A proline in a loop of the tail terminator protein marked this site, flanked by helices bearing both acidic and nonpolar side chains. The binder was a nanobody (VHH) of 123 residues. However plausible they seem, the structures and binding effects described here were computed, and none was measured.

Target sequence: MFRDYLADQMPGVRVSGDVPAAVPAQLVTIRQVPAGSTDKPRHFGWRRLILRCRHRDGEIAAGGLAETVRDLMVESKYAGLGVRDIDVIGEPGRFDDPDDSTPWFQLTVDALFKSKHTTTTE

Starting nanobody: QVQLQESGGGLVQAGGSLRLSCTTSGRTSSIYAMSWFRQAPGEEREFVGAIILEDDNTYYADSVKGRFTISRDNAKNTFYLQMNSLKTEDTAVYYCAATTSVSIKRAGYYDYWGQGTQVTVSS

Computed backbone of the complex, before any changes:
């Protein structure tokens, strides 16, 4: 769902759940994680997503990619995806992977899905 | 700063062909993609297609895929929209646009726009 949406909006950017073996010039990864806060009850359909952005050209470019991804995630509620609301709970920030010297940027969003509870997070 | 100018619009019969040109001037070093958008009266601007300048990969809206082709000529600082098998629903003002953003399908991510050129497809 979100994987396909972001890939459609950014056709020149690789969007995936995992880091590919041959790392592309522009990469966004998406992972669903358990909600760590009680401020959004799960029985209302909230899900937590971590998005990580990597760019061959380094920190400034990865930060710019992350800001674009943030904006596209907020706009997803208007995209016919069954998303009722988006709450950016972690603004884009530098994320240091000890096994990767290239800078990543990470953002965290909570997504509220509408009534039919069948969701695929990518 | 980039300046864009469209040309090649006009009146054409359904089933016909037309080629639009967009000439660029100024600094293009930061531009990620060039795109065509179109707007019919009372409608919002609609993405038609884009070319990514680094690799010349092209992307198209489903409504034009297979009928329209984007290309460019770097020596002339010009990029083109070849429109074949035209339909009356293709009637619109066509704009070329440039962006520094990886989000290439939404008009709001485009900072540089041409003035538009009218394409009218008669039945």
């Amino acid at each position: 769902m979100f994987r396909d949406y972001l890939a459609d909006q950014m056709p020149g950017v690789r969007v995936s759940g995992d880091v590919p073996a041959a790392v592309p010039a522009q990469l966004v990864t998406i992972r669903q994680v358990p909600a760590g806060s009680t401020d959004k009850p799960r029985h209302f359909g909230w899900r937590r997503l971590i998005l990580r952005c990597r760019h061959r050209d380094g920190e400034i470019a990865a930060g710019g990619l992350a800001e674009t991804v943030r904006d596209l995630m907020v706009e997803s509620k208007y995209a016919g995806l069954g998303v009722r609301d988006i709450d950016v709970i972690g603004e884009p920030g530098r994320f240091d992977d000890p096994d990767d010297s290239t800078p990543w940027f990470q953002l965290t969003v909570d997504a509220l899905f509408k009534s039919k509870h069948t969701t695929t997070t990518e | 700063q980039v300046q864009l100018q469209e040309s090649g619009g006009g009146l054409v019969q359904a089933g016909g062909s037309l080629r639009l040109s967009c000439t660029t001037s100024g600094r293009t070093s930061s531009i990620y993609a060039m795109s065509w958008f179109r707007q019919a009266p009372g409608e919002e601007r609609e993405f038609v297609g884009a070319i990514i300048l680094e690799d010349d990969n092209t992307y198209y809206a489903d409504s034009v895929k297979g009928r329209f082709t984007i290309s460019r000529d770097n020596a002339k600082n010009t990029f083109y929209l070849q429109m074949n098998s035209l339909k009356t629903e293709d009637t619109a003002v066509y704009y070329c646009a440039a962006t520094t953003s990886v989000s290439i399908k939404r008009a709001g991510y485009y900072d540089y726009w041409g003035q538009g050129t009218q394409v009218t497809v008669s039945s």

Numbering ran sequentially along each chain, without an antibody scheme. At the start, the proline, target P11, lay against binder Y59 of CDR2 and I104 of CDR3. Elsewhere in CDR3, V102 met target M10, V13 and T68, while S103 and Y109 rested on target L72. Binder K105 and R106 formed salt bridges with target D8 and E75, respectively.

The first variant, I104Y in CDR3, was far less likely to bind than the start, by the model. The isoleucine had touched target P11 and shared a backbone hydrogen bond with Q9. The variant could not be placed reliably, so crowding by the larger ring was only a possible cause.

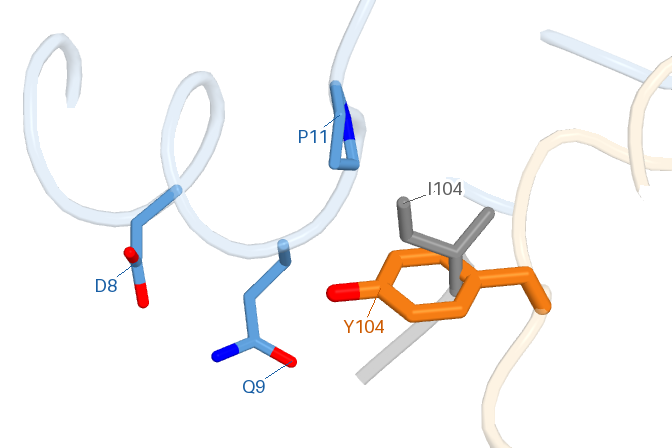
I104Y beside target D8, Q9 and P11, with the old side chain gray, the new one orange and target residues blue. Only one of the repeated predictions is pictured each time, with dashes for its possible hydrogen bonds; the text counts only contacts that most of the models share.

Y32F, in CDR1, greatly underperformed the start in silico. The tyrosine had only grazed target G12 and Q26, yet removing its hydroxyl left no dependable model of the complex. Such light contacts did not explain the loss.

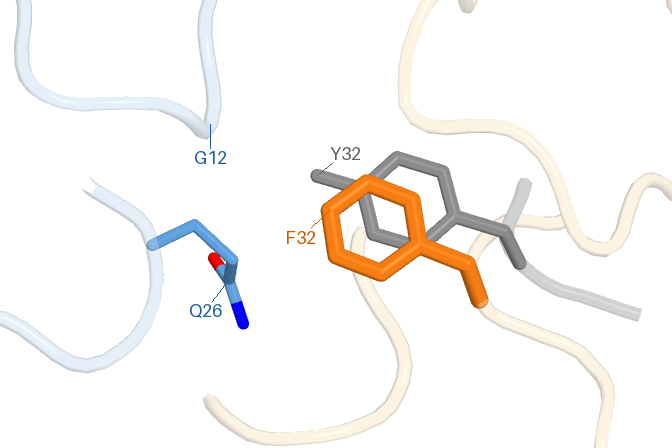
Y32F with target G12 and Q26.

With S103R in CDR3, the modelled interaction got stronger. Arginine kept the serine's contact with target L72, reached T68 and formed a salt bridge with E75, its long stem and positive tip apparently suiting a nonpolar patch with an acidic edge. Binder Y59 gained a hydrogen bond to the target P11 backbone, although I104 lost its bond to target Q9. This became the running best.

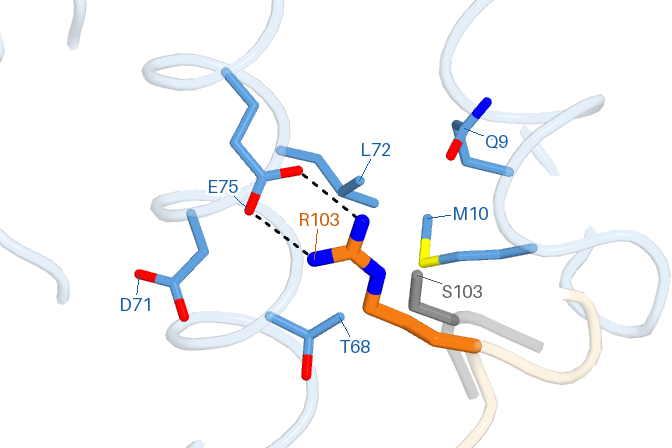
S103R with target Q9, M10, T68, D71, L72 and E75.

The neighboring replacement V102Y was predicted to destabilize the complex. Tyrosine retained the valine's contacts with target M10 and V13, added L65 and T68, and hydrogen-bonded to H55. Meanwhile, binder E54 gained a hydrogen bond to target Q26 but came close to D57, and repulsion between the acids may have outweighed the gains.

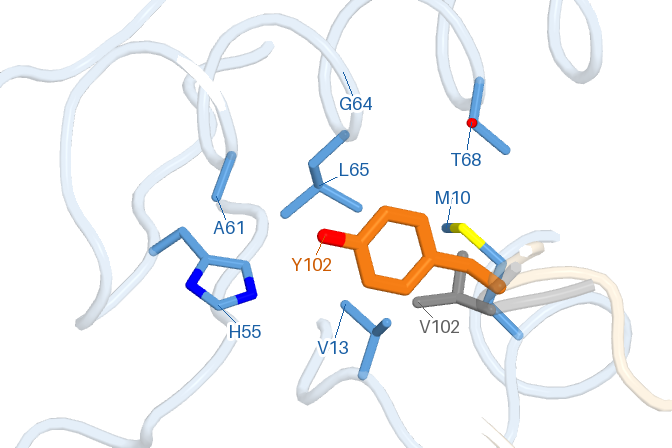
V102Y among target M10, V13, H55, L65 and T68.

V102F+R103I+T104 was the resulting CDR3 stretch in the next variant, made as V102F+R103I+I104T, which outperformed the running best in silico. The nanobody shifted, and F102 lay against target G64, L65 and T68 instead of M10 and V13. Position 103 gave up target T68, L72 and E75 for P11, which position 104 had left, now only brushing Q9, M10 and T68. Binder S101 gained backbone hydrogen bonds to target Q26 and H55. A flat ring plausibly suited the helix surface left open by glycine, but no replacement could be credited alone. All three were carried forward.

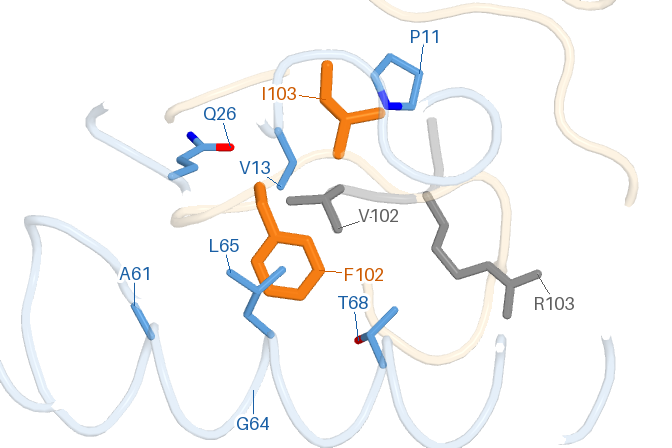
V102F and R103I with target P11, V13, Q26, G64, L65 and T68.

The modelled interaction became much weaker with S101G+F102Y. Glycine preserved the backbone bonds to target Q26 and H55 but lost the serine's packing against H55. Tyrosine held the phenylalanine's contacts and added hydrogen bonds to target T68 and the G64 backbone. Lost packing and a more flexible loop at 101 offered a plausible explanation.

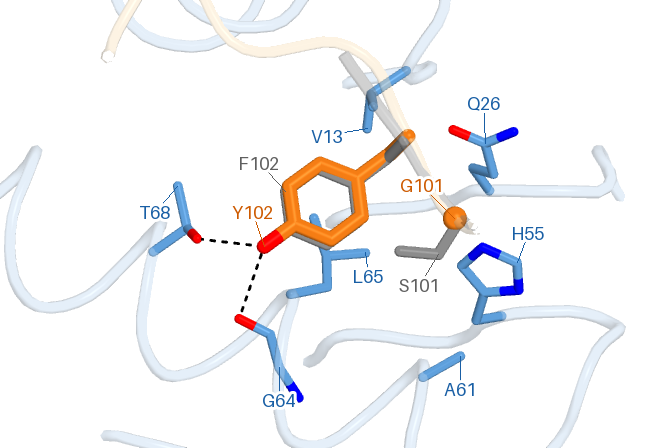
S101G+F102Y with target Q26, H55, G64, L65 and T68.

By the model, S101T+K105H+R106S made binding far less likely. In the running best, S101 had leaned on target H55, K105 had paired with D8 while lying along Q9 and P11, and R106 had bridged to D71 and E75. No trustworthy arrangement emerged for the variant. Removing positive charges opposite those acids was a likely cost, though inseparable from the change at 101.

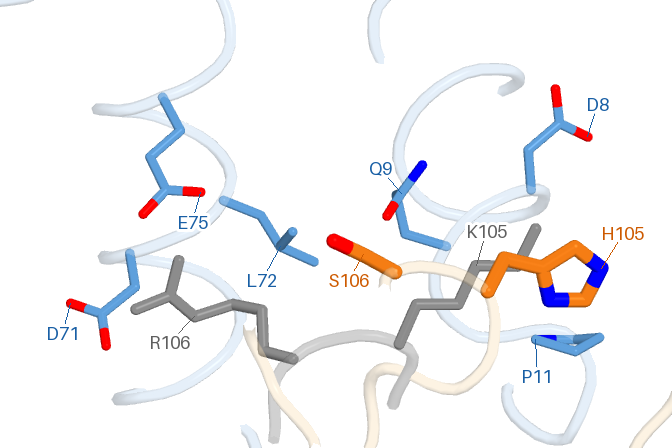
K105H and R106S with target D8, Q9, P11, D71, L72 and E75.

S101H+Y109N, both in CDR3, was predicted to stabilize the complex. Histidine kept the serine's backbone bonds and contact with target H55, extended to A61 and D57, and hydrogen-bonded to D57. Asparagine preserved the tyrosine's contact with target T68 and bond to D71, adding a hydrogen bond to T68. Both seemed well matched to their polar partners, and either could have driven the gain. The pair joined the running best.

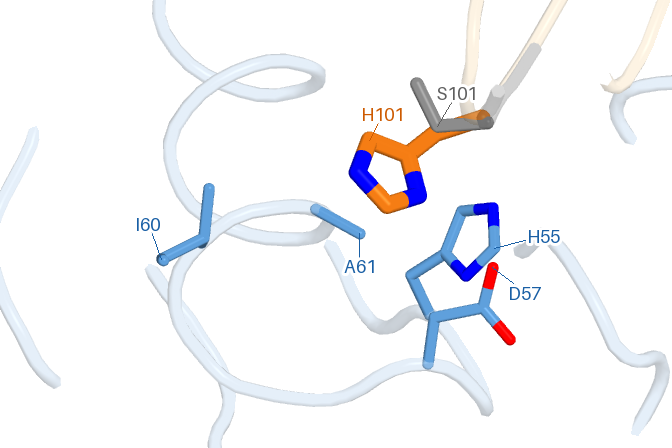
S101H with target H55, D57, I60 and A61.

H101S+K105N underperformed heavily in silico. The nanobody moved, and serine at 101 found no lasting contact. Asparagine at 105 still bonded to the target D8 backbone but lacked the lysine's salt bridge and its contacts with Q9 and P11. Binder I103 also came off target P11. Since serine had served at 101 earlier, losing the lysine's charge and reach probably contributed.

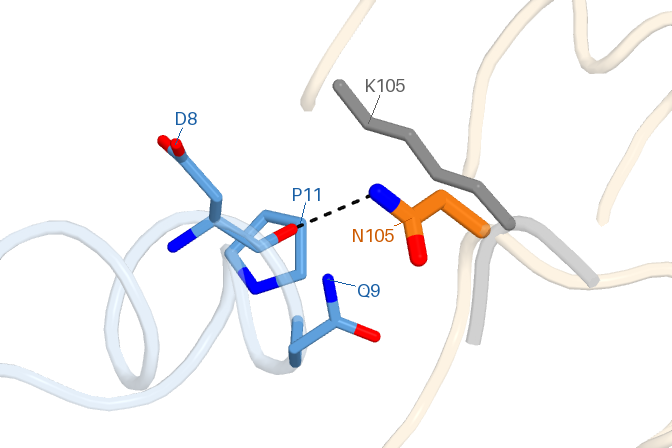
K105N with target D8, Q9 and P11, the old binder superimposed on the new pose.

Y59G+R106K, spanning CDR2 and CDR3, left the nanobody much less likely to bind, by the model. Y59 had covered target P11, and R106 had lain against L72 while pairing with D71 and E75. The variant's placement was uncertain. Lysine conserved the charge, so the missing ring, the loss of arginine's broad tip, or both may have mattered.

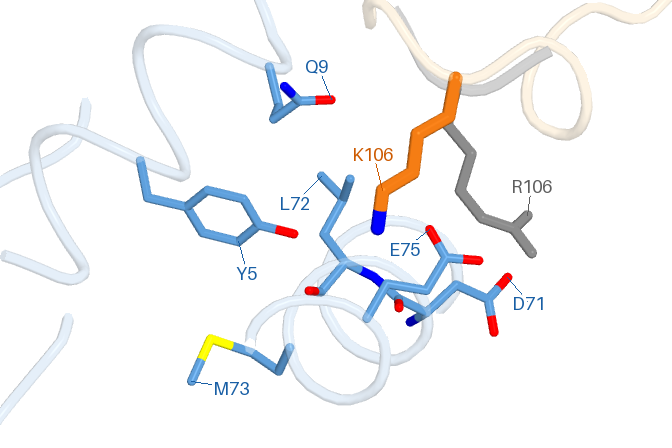
R106K with target Q9, D71, L72 and E75, the variant superimposed on the earlier pose.

A large predicted destabilization followed Y32R in CDR1. Arginine traded the tyrosine's hydrogen bond to target Q26 for a salt bridge with D57. Binder H101 lost its bonds to target D57 and Q26 and its packing against H55, suggesting that the new charge pair came at the expense of a better arrangement.

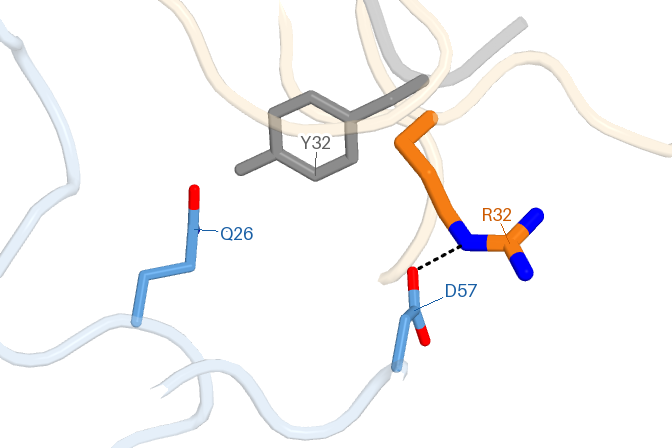
Y32R with target Q26 and D57.

Y32N+I52E+F102Y, with a replacement in each CDR, made the modelled interaction far weaker. N32 lost the bond to target Q26 and only skimmed D57, while E52 brushed G12 and Q26 where isoleucine had made no regular contact. Y102 hydrogen-bonded to target G64 and T68, but binder H101 lost its hold on Q26 and H55. Again, a change at 32 coincided with disruption at 101, though its role was not isolated.

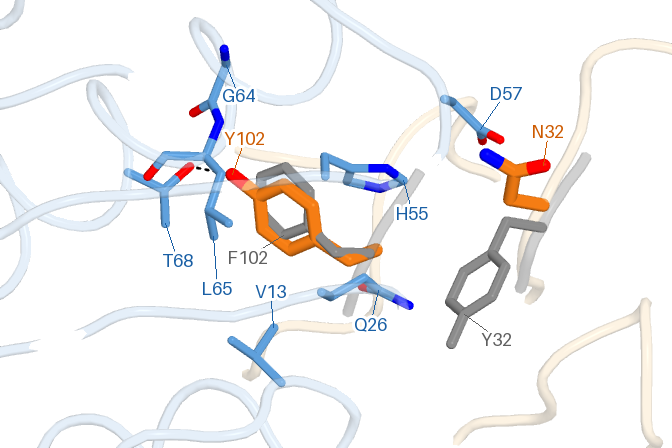
Y32N and F102Y with target Q26, H55, D57, G64, L65 and T68.

In silico, the CDR3 variant I103W+T104V+R106K fell far behind the running best. In a shifted pose, tryptophan left target P11 for Q9, D71, L72 and E75, and position 104 moved from T68 to P11. K106 kept none of the arginine's contacts, and H101 lost its backbone bonds to target Q26 and H55. The bulky ring may have taken over the arginine's patch without replacing its salt bridges.

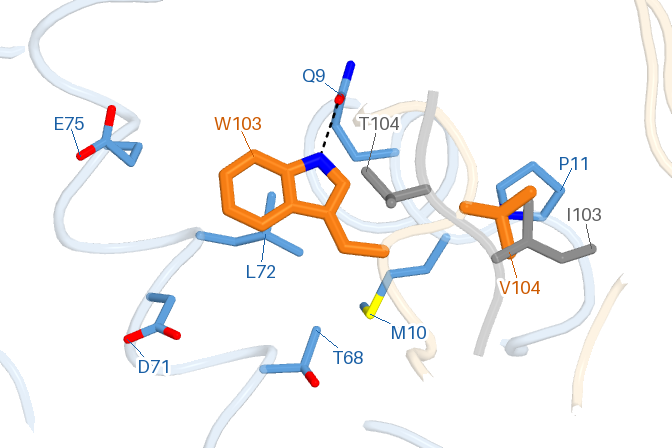
I103W and T104V with target Q9, P11, T68, D71, L72 and E75, the old binder superimposed on the new pose.

H101F+F102E+N109E was predicted to destabilize the complex severely, and no reliable binding geometry was found. The replacements removed the histidine that bonded to target D57, put a charge where the ring had met L65, and set an acid where asparagine had bonded to D71. Any of these could have hurt.

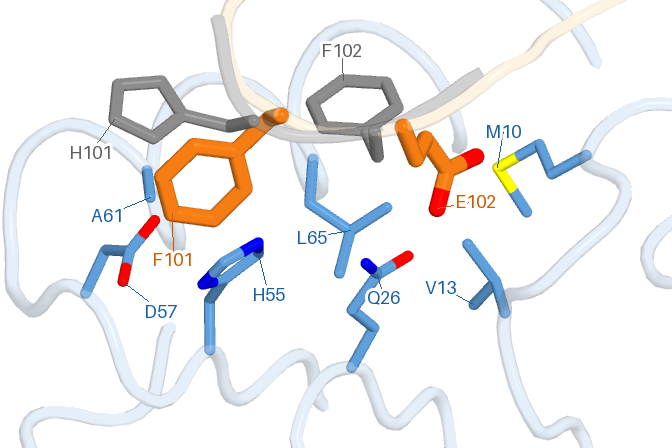
H101F and F102E with target Q26, H55, D57, A61 and L65, the variant superimposed on the earlier pose.

With I52V+F102Y, the modelled interaction stayed about the same, and the running best was retained. Neither side chain at CDR2 position 52 engaged the target consistently. Tyrosine kept the ring's contacts with target G64, L65 and T68 and added hydrogen bonds to G64 and T68, perhaps only repaying the cost of removing water from its hydroxyl. This tolerance suggested that the earlier losses involving F102Y owed more to the accompanying replacements.

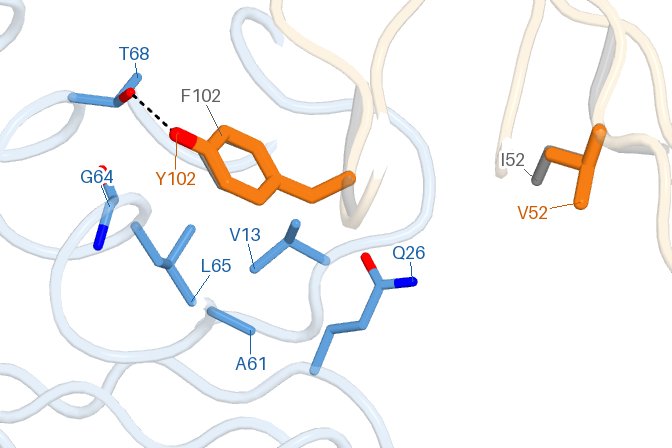
I52V+F102Y with target V13, Q26, A61, G64, L65 and T68.

H101I+F102D+I103G underperformed by a wide margin in silico. These CDR3 side chains had covered target H55 and D57, the helix around L65, and P11, respectively. The variant could not be positioned with confidence, plausibly because it lost a polar partner, brought a charge to a nonpolar surface and loosened the loop all at once.

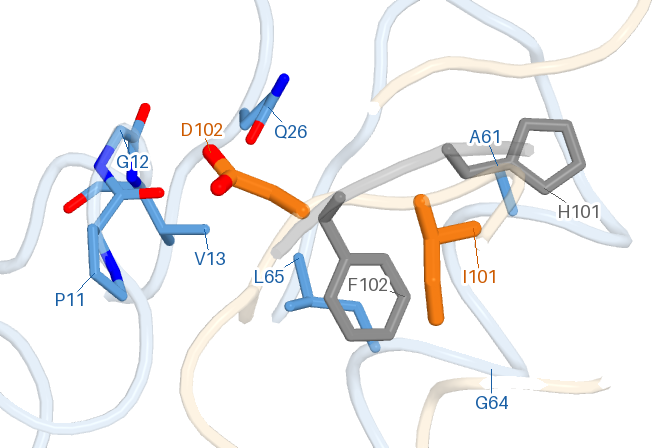
H101I and F102D with target P11, V13, Q26, A61, G64 and L65, the variant superimposed on the earlier pose.

The best design overall was S101H+V102F+S103I+I104T+Y109N, relative to the start. It far outperformed the starting nanobody in silico, and its interface was predicted with confidence.

Final nanobody: QVQLQESGGGLVQAGGSLRLSCTTSGRTSSIYAMSWFRQAPGEEREFVGAIILEDDNTYYADSVKGRFTISRDNAKNTFYLQMNSLKTEDTAVYYCAATTHFITKRAGNYDYWGQGTQVTVSS

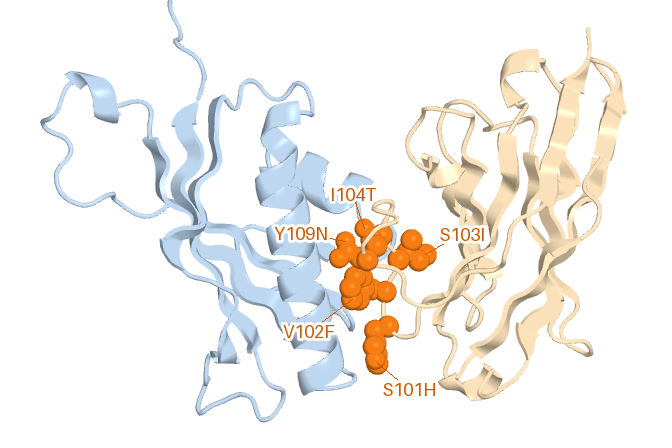
The whole final complex, with the target pale blue, the binder pale orange and side chains that differ from the start as orange spheres.

The predictions favored an interface carried by CDR3, although most positions were tested only in combination. At its center were an aromatic ring at binder 102, phenylalanine or apparently tyrosine in the final pose, against target G64, L65 and T68, and an isoleucine at 103 against P11. Polar binder residues surrounded these: H101 at target Q26, H55 and D57, T104 at Q9 and T68, and N109 at T68 and D71. Long positive side chains met the acids, binder K105 at target D8 and R106 at D71 and E75. Outside CDR3, the predictions favored keeping Y32 beside target Q26 and Y59 over P11.

They disfavored replacing binder Y32, and went against variants with glycine at 59, 101 or 103, acids at 102 or 109, or substitutes for K105 and R106. Bulky rings at 103 or 104 also fared poorly where tried. Extra contacts brought no predicted benefit when they came with a binder acid near target D57 or cost binder H101 its backbone hydrogen bonds.